Interviewer: The target is an invasion-associated locus B family protein from Minwuia: MAIGSNAVRMGAMALAALVMLDAPKAGAQNQAPQPRSEVVGTHGDWEKRCIDLQAQGQRCALVQMGDNPTAQVRAVATLTRGGENGAETVARFEVPIGVHLPSGLRVHIDGQDFGGVPYQFCHPDRCAAIAILSGEQEAALKGGSTATITFFADPEVPIEVPISLMGVTAGLRSLE

The starting design is a 69-residue minibinder: SGEEYYQQKIDDLKENGEDVSKLEKKLEEAKKAIKALGPDIDDDEREFIEFLIMAELQLEILKYPEYLQ

The predicted pose of the binder on its target:
């Protein structure tokens, strides 16, 4: 999906593999370094990625990918902190293109319905829904084992993707 | 694009009579940070970084009654 596919494409496909056979460092001196994210650790099943935006400081997020092999789909959840004292949690959920937009996403934590998240925008290959977690929602996330993302291919065809919550509490604490 | 999405949200608030000066400043700062990523960046990486940059703006927008969660 987004993060995993990006890392593989950047590391394997772009310039590094092919250019490194011939490319001396001299060719790079006309290119200013550009900020890029790096994996800095893991917390259970969650990957922590950070980027140094220089003037805006370091920003970090937790990333987890869920898989539904029967439907042959994946979904990605990204959690970051923000607001006063970094106390609020912002979640992004990404699902494949070809979804019924008015239905949005539904989120369940261990089978309990925690509501819908409207889509904000779609890219050519996926759609994103972004939510700010309430205190109750964050507590459920920290106390749960699985978040199930349900999106709809059409209004009556739900597709569920489970996302592991193992390590999410320690991961979120590391973002504070 | 994400920049257009947030610009539209701010424009809608302004049409409703809200004071959006703080939001406009945050969007301009975000655009500057996104521009610094440069053109030679993988799309998934750009979108991940844009999410991080825009998270504060998203938090501020959702404080307005039109969008309050």

How does it sit?

Designer: Mainly with its third helix across the target's strands, where the binder's Phe48, Phe51, Leu52 and Leu59 make much of the contact. Every structure and binding effect here is computed, not measured.

Interviewer: The first round puts leucine in place of Phe51. What happens?

Designer: Phe51, in the third helix, lies against the target's Thr78, Thr80, Val90, Arg92 and Ile130. Predicted binding is weaker, so the parent, the best design so far, stands. Leucine reaches only Thr78 and Arg92, probably underfilling the site.

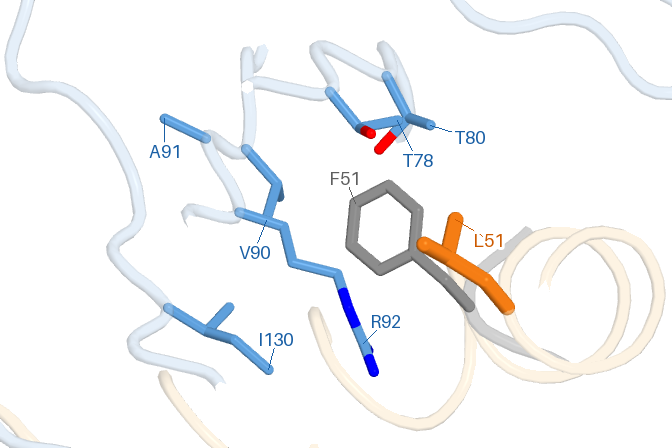
Leucine in place of Phe51 near Thr78, Val90 and Arg92, with the old side chain gray, the new orange and target residues blue. The close-ups each come from a single predicted structure, whose polar contacts are dashed; the description keeps to bonds found in a majority of the models.

Interviewer: And leucine in place of Gln58?

Designer: Gln58, further along that helix, touches the target's Ile130. The substitution is predicted to be tolerated, without gain, and is not kept. Leucine makes the same contact.

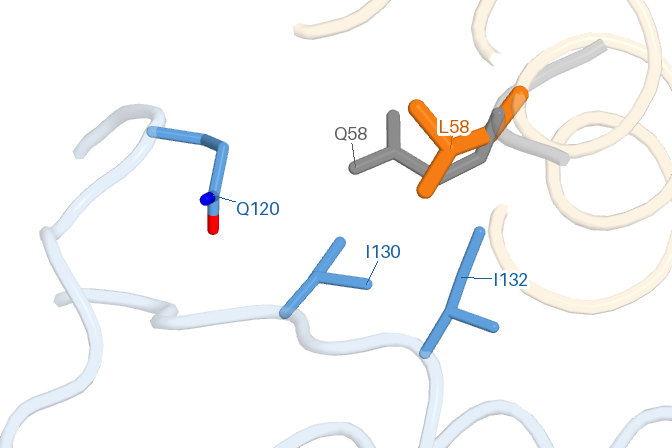
Leucine in place of Gln58, with the target's Gln120, Ile130 and Ile132.

Interviewer: What about tyrosine in place of Glu47?

Designer: Glu47, early in the third helix, hydrogen-bonds to the target's His123 and forms a salt bridge with Arg126, but sits near the negative Glu94. Predicted binding is stronger, making this the new parent. Tyrosine rests against His123 and Arg126 and retains a backbone hydrogen bond to Arg92. Ring packing and relief from repulsion plausibly outweigh the lost polar contacts.

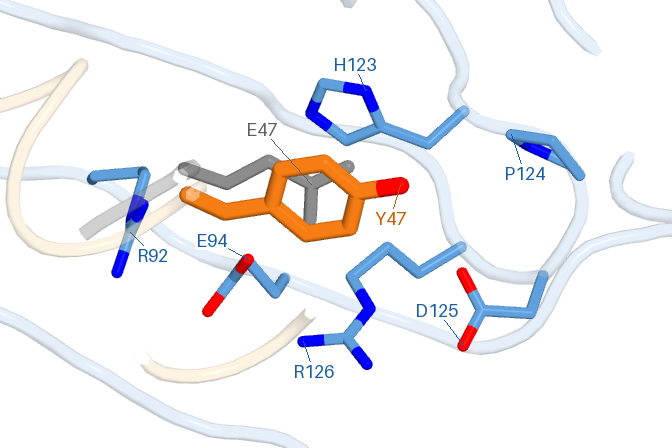
Tyrosine in place of Glu47, with the target's Glu94, His123 and Arg126.

Interviewer: Next come lysine in place of Ala36, aspartate in place of Glu45 and methionine in place of Leu62.

Designer: Ala36, in the second helix, grazes the target's Gln34 and Pro35. In the third, Glu45 touches the target's Arg36 and hydrogen-bonds to Ser37, while Leu62 meets Ile132. The calculation favors the trio, and all are carried forward. Lysine remains peripheral, aspartate holds Ser37 but leaves Arg36, and methionine keeps Ile132. The binder's Leu37 gains a backbone hydrogen bond to Arg36. A better fit along that loop may help, but no single substitution can be credited.

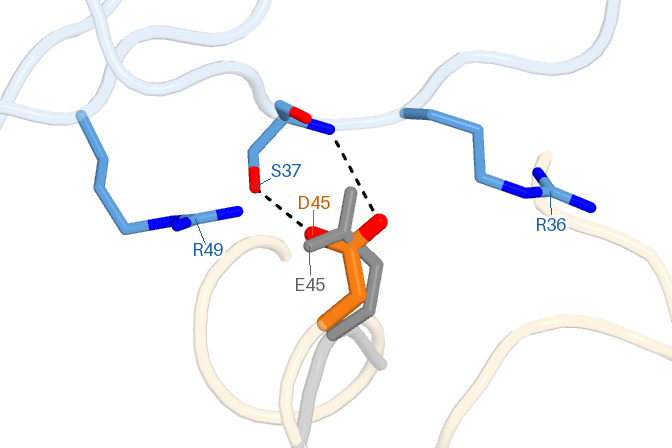
Aspartate in place of Glu45, with the target's Arg36, Ser37 and Arg49.

Interviewer: How does aspartate in place of Ile41 fare?

Designer: Ile41, in the loop before the third helix, leans on the target's Arg36. Predicted binding is essentially unchanged, so the parent stays. Aspartate touches Pro33 instead, and the binder's Leu37 and Pro39 pick up contacts with Arg36, suggesting an adaptable edge.

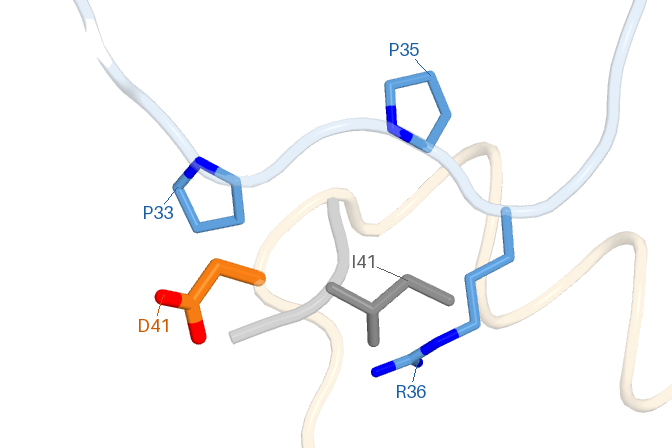
Aspartate in place of Ile41, with the target's Pro33, Pro35 and Arg36.

Interviewer: Suppose glutamate goes back in place of Tyr47?

Designer: That ring lies against the target's His123 and Arg126. The reversal is predicted to impair binding, and tyrosine stays. Glutamate recovers the salt bridge but again neighbors Glu94, supporting the idea that a neutral ring suits this spot better.

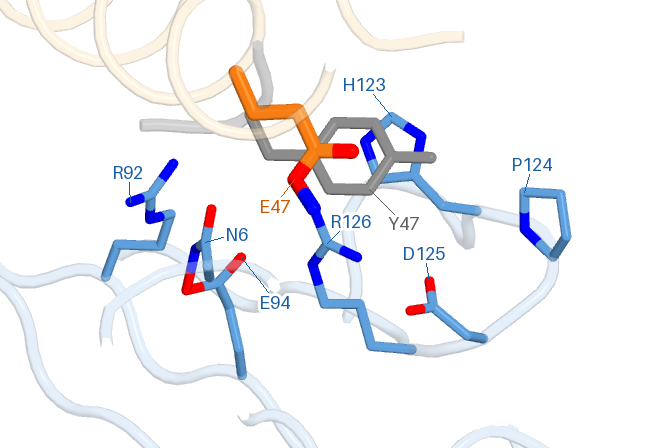
Glutamate in place of Tyr47, with the target's Glu94, His123 and Arg126.

Interviewer: And isoleucine in place of Leu59?

Designer: Leu59, late in the third helix, covers the target's Gly82, Glu88, Val90 and Ile132. By the model, this design is about as likely to bind, and the parent is retained. Isoleucine preserves those contacts and adds Gly83, so either hydrophobic shape seems to fit.

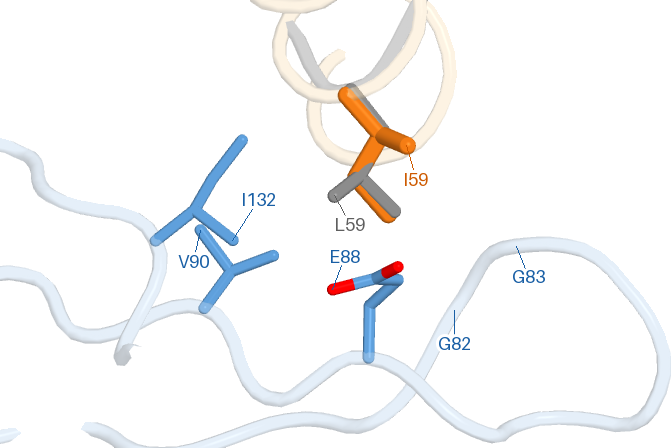
Isoleucine in place of Leu59, with the target's Gly82, Val90 and Ile132.

Interviewer: What of serine in place of Tyr6, glutamate in place of Asp44 and glutamate in place of Phe51?

Designer: Tyr6, in the first helix, hydrogen-bonds to the target's Gln120. Asp44, in the third, pairs with Arg126, and Phe51 spans the patch around Val90. Predicted binding is far weaker, and the set is dropped. Serine makes no lasting contact. Glu44 keeps the salt bridge but approaches the negative Asp125, while Glu51 pairs with Arg92 and abandons the other contacts. Lost hydrophobic packing is a likely cost, though the effects cannot be separated.

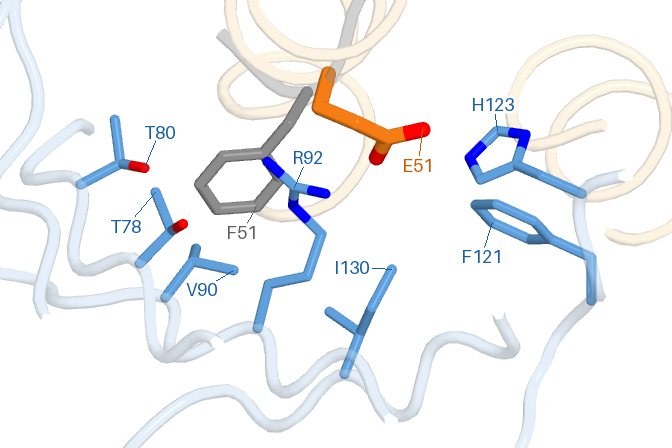
Glutamate in place of Phe51, with the target's Val90, Arg92 and Ile130.

Interviewer: What does tryptophan in place of Phe51 do?

Designer: The parent's ring reaches from the target's Thr78 to Ile130. The calculation disfavors tryptophan, so phenylalanine remains. The larger ring keeps every contact and adds Leu79 and Ala91, although the binder's Gln58 loses Ile132. Extra bulk may disturb the helix's seating.

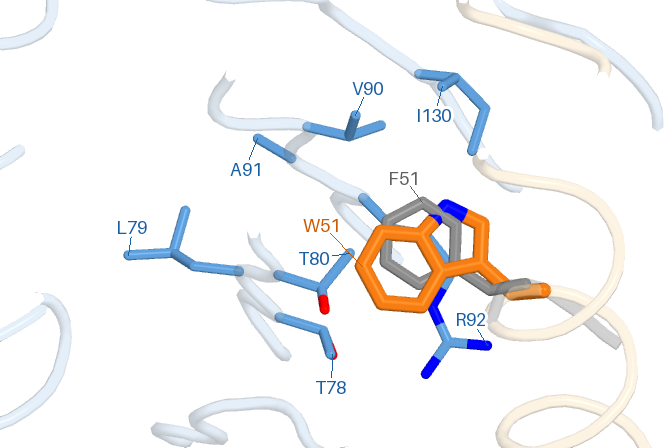
Tryptophan in place of Phe51, with the target's Leu79, Val90 and Ala91.

Interviewer: And arginine in place of Glu50?

Designer: Glu50, in the third helix, only brushes the target's His123. The variant is less likely to bind, by the model, and is set aside. Arginine finds no stable partner, and the binder's Tyr5 loses the target's Phe121. The contacts offer no clear explanation.

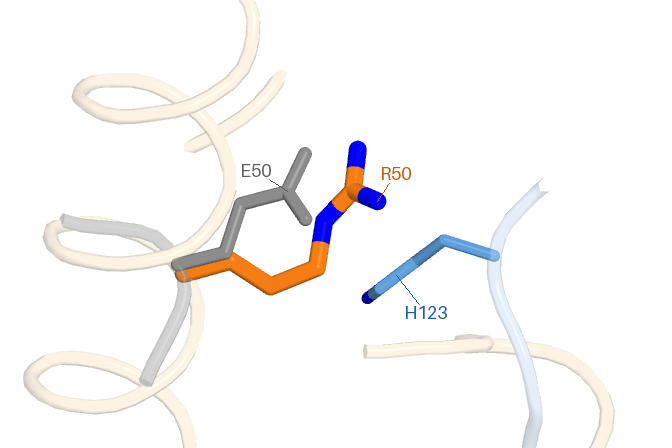
Arginine in place of Glu50, with the target's His123.

Interviewer: How about leucine in place of Gln58 on the current parent?

Designer: Gln58 now hydrogen-bonds to the target's Gln120 and touches Ile130 and Ile132. Predicted binding again holds level, and glutamine stays. Leucine retains only Ile132, so that hydrogen bond appears dispensable.

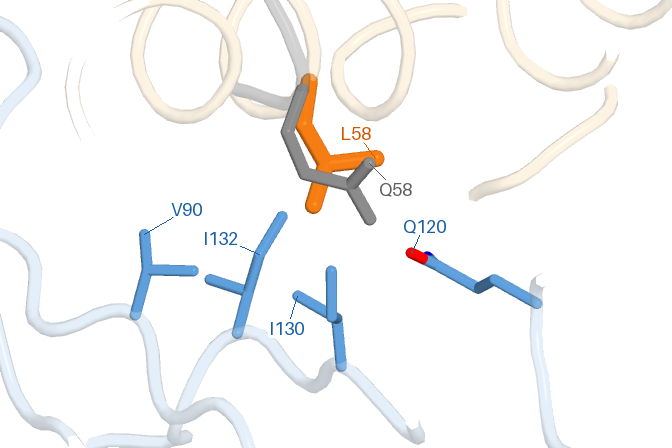
Leucine in place of Gln58, with the target's Gln120, Ile130 and Ile132.

Interviewer: Another round combines serine in place of Tyr6, alanine in place of Tyr47 and aspartate in place of Leu52.

Designer: The tyrosines engage the target's Gln120, His123 and Arg126. Leu52, midway along the third helix, nestles against Arg59, Cys60 and Thr80. The combination is predicted to be severely damaging and is discarded. The model cannot place the binder reliably, so new contacts are unknown. Removing rings while putting charge at a packed position could explain this, without singling out any substitution.

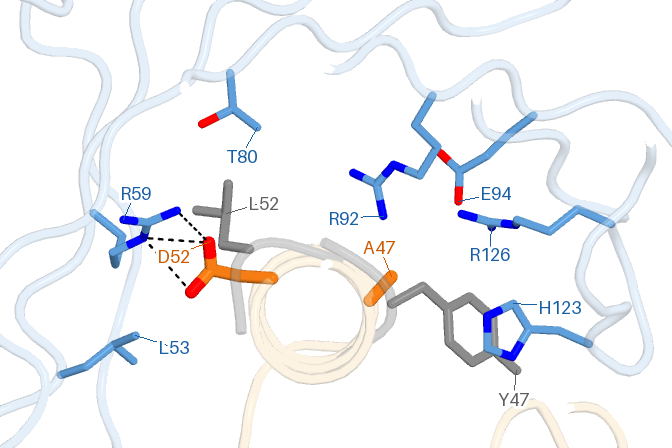
Aspartate in place of Leu52 and alanine in place of Tyr47, with the target's Arg59, Thr80 and His123.

Interviewer: What about glutamate in place of Gln58?

Designer: Gln58 sits by the target's Gln120, Ile130 and Ile132. Predicted binding is weaker, leaving the parent in place. Glutamate keeps these contacts. Since neutral leucine is tolerated, the likely problem is charge beside the isoleucines.

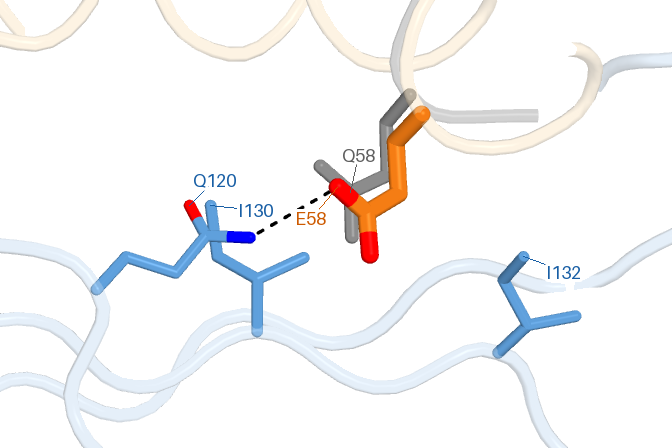
Glutamate in place of Gln58, with the target's Gln120, Ile130 and Ile132.

Interviewer: And glutamate in place of Tyr47, valine in place of Ile49 and lysine in place of Leu59?

Designer: Tyr47 meets the target's His123 and Arg126, neighboring Ile49 touches Arg36, Ser37 and Ile51, and Leu59 covers the Val90 patch. By the model, this design is far less likely to bind, so none is kept. Glutamate returns beside Glu94, valine trades Arg36 and Ser37 for Leu53, and lysine pairs with Glu88 but loses Gly82 and Val90. Glu47 alone is already disfavored; the others probably add to the cost.

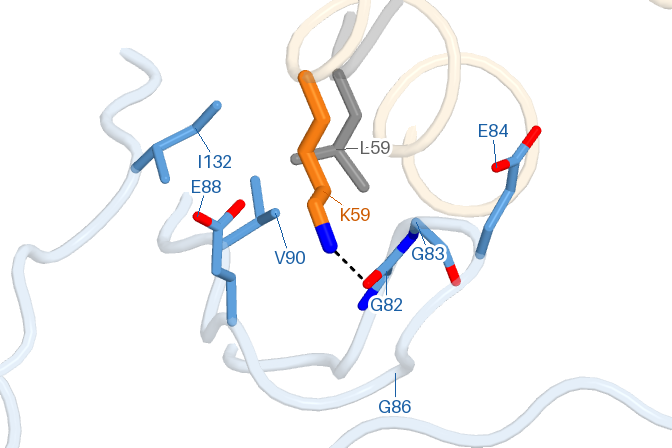
Lysine in place of Leu59, with the target's Glu88, Val90 and Ile132.

Interviewer: What follows from methionine in place of Pro39, proline in place of Asp40 and threonine in place of Tyr47?

Designer: The loop residues Pro39 and Asp40 skim the target's Gln34 and Arg36, respectively, while Tyr47 lies on His123 and Arg126. Together the substitutions are predicted to impair binding, and the parent stands. The loop contacts remain faint, and threonine keeps His123 but misses Arg126. Losing the ring may matter, though the loop changes could too.

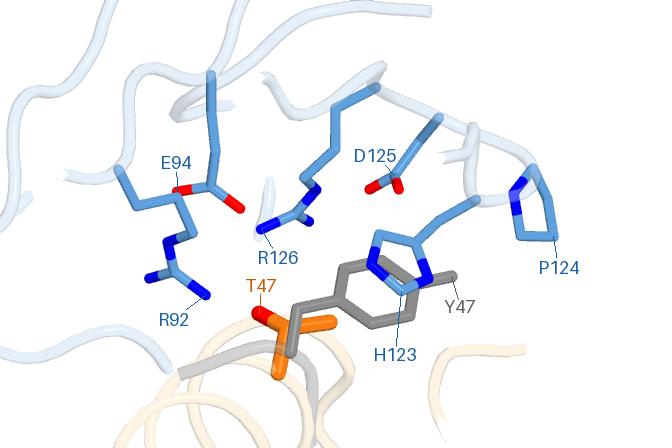
Threonine in place of Tyr47, with the target's Arg92, His123 and Arg126.

Interviewer: Which design comes out best overall?

Designer: The one carrying Lys36, Asp45, Tyr47 and Met62, with a confidently modelled interface and stronger predicted binding than the start. Its sequence is: SGEEYYQQKIDDLKENGEDVSKLEKKLEEAKKAIKKLGPDIDDDDRYFIEFLIMAELQLEIMKYPEYLQ

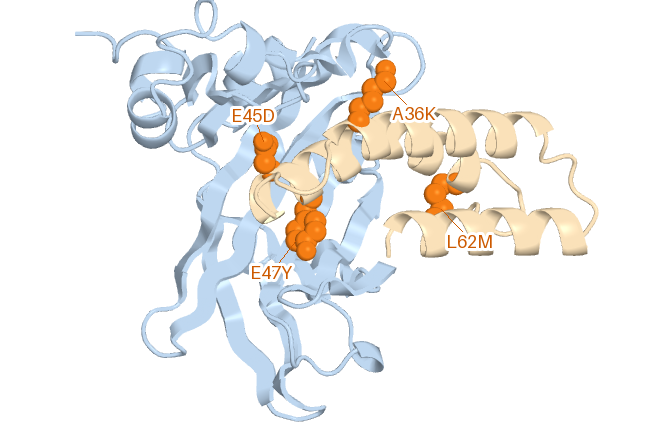
The final complex, with the target pale blue, the binder pale orange and side chains that differ from the start as orange spheres.

Interviewer: So what does this target want?

Designer: The predictions favor a helix laying hydrophobic side chains across its strands. At binder position 51, phenylalanine beats both leucine and tryptophan. Position 47 prefers tyrosine against the target's His123 and Arg126, position 59 accepts leucine or isoleucine, and position 58 takes neutral glutamine or leucine. The binder's Phe48, Ile49 and Leu52 supply further packing, and Asp44 and Asp45 add polar contacts, though none was varied alone. The calculations argue against glutamate at 47 or 58, arginine at 50 and, from combined substitutions only, charge at 51, 52 or 59. Here a salt bridge seems a poor trade for well-fitted packing.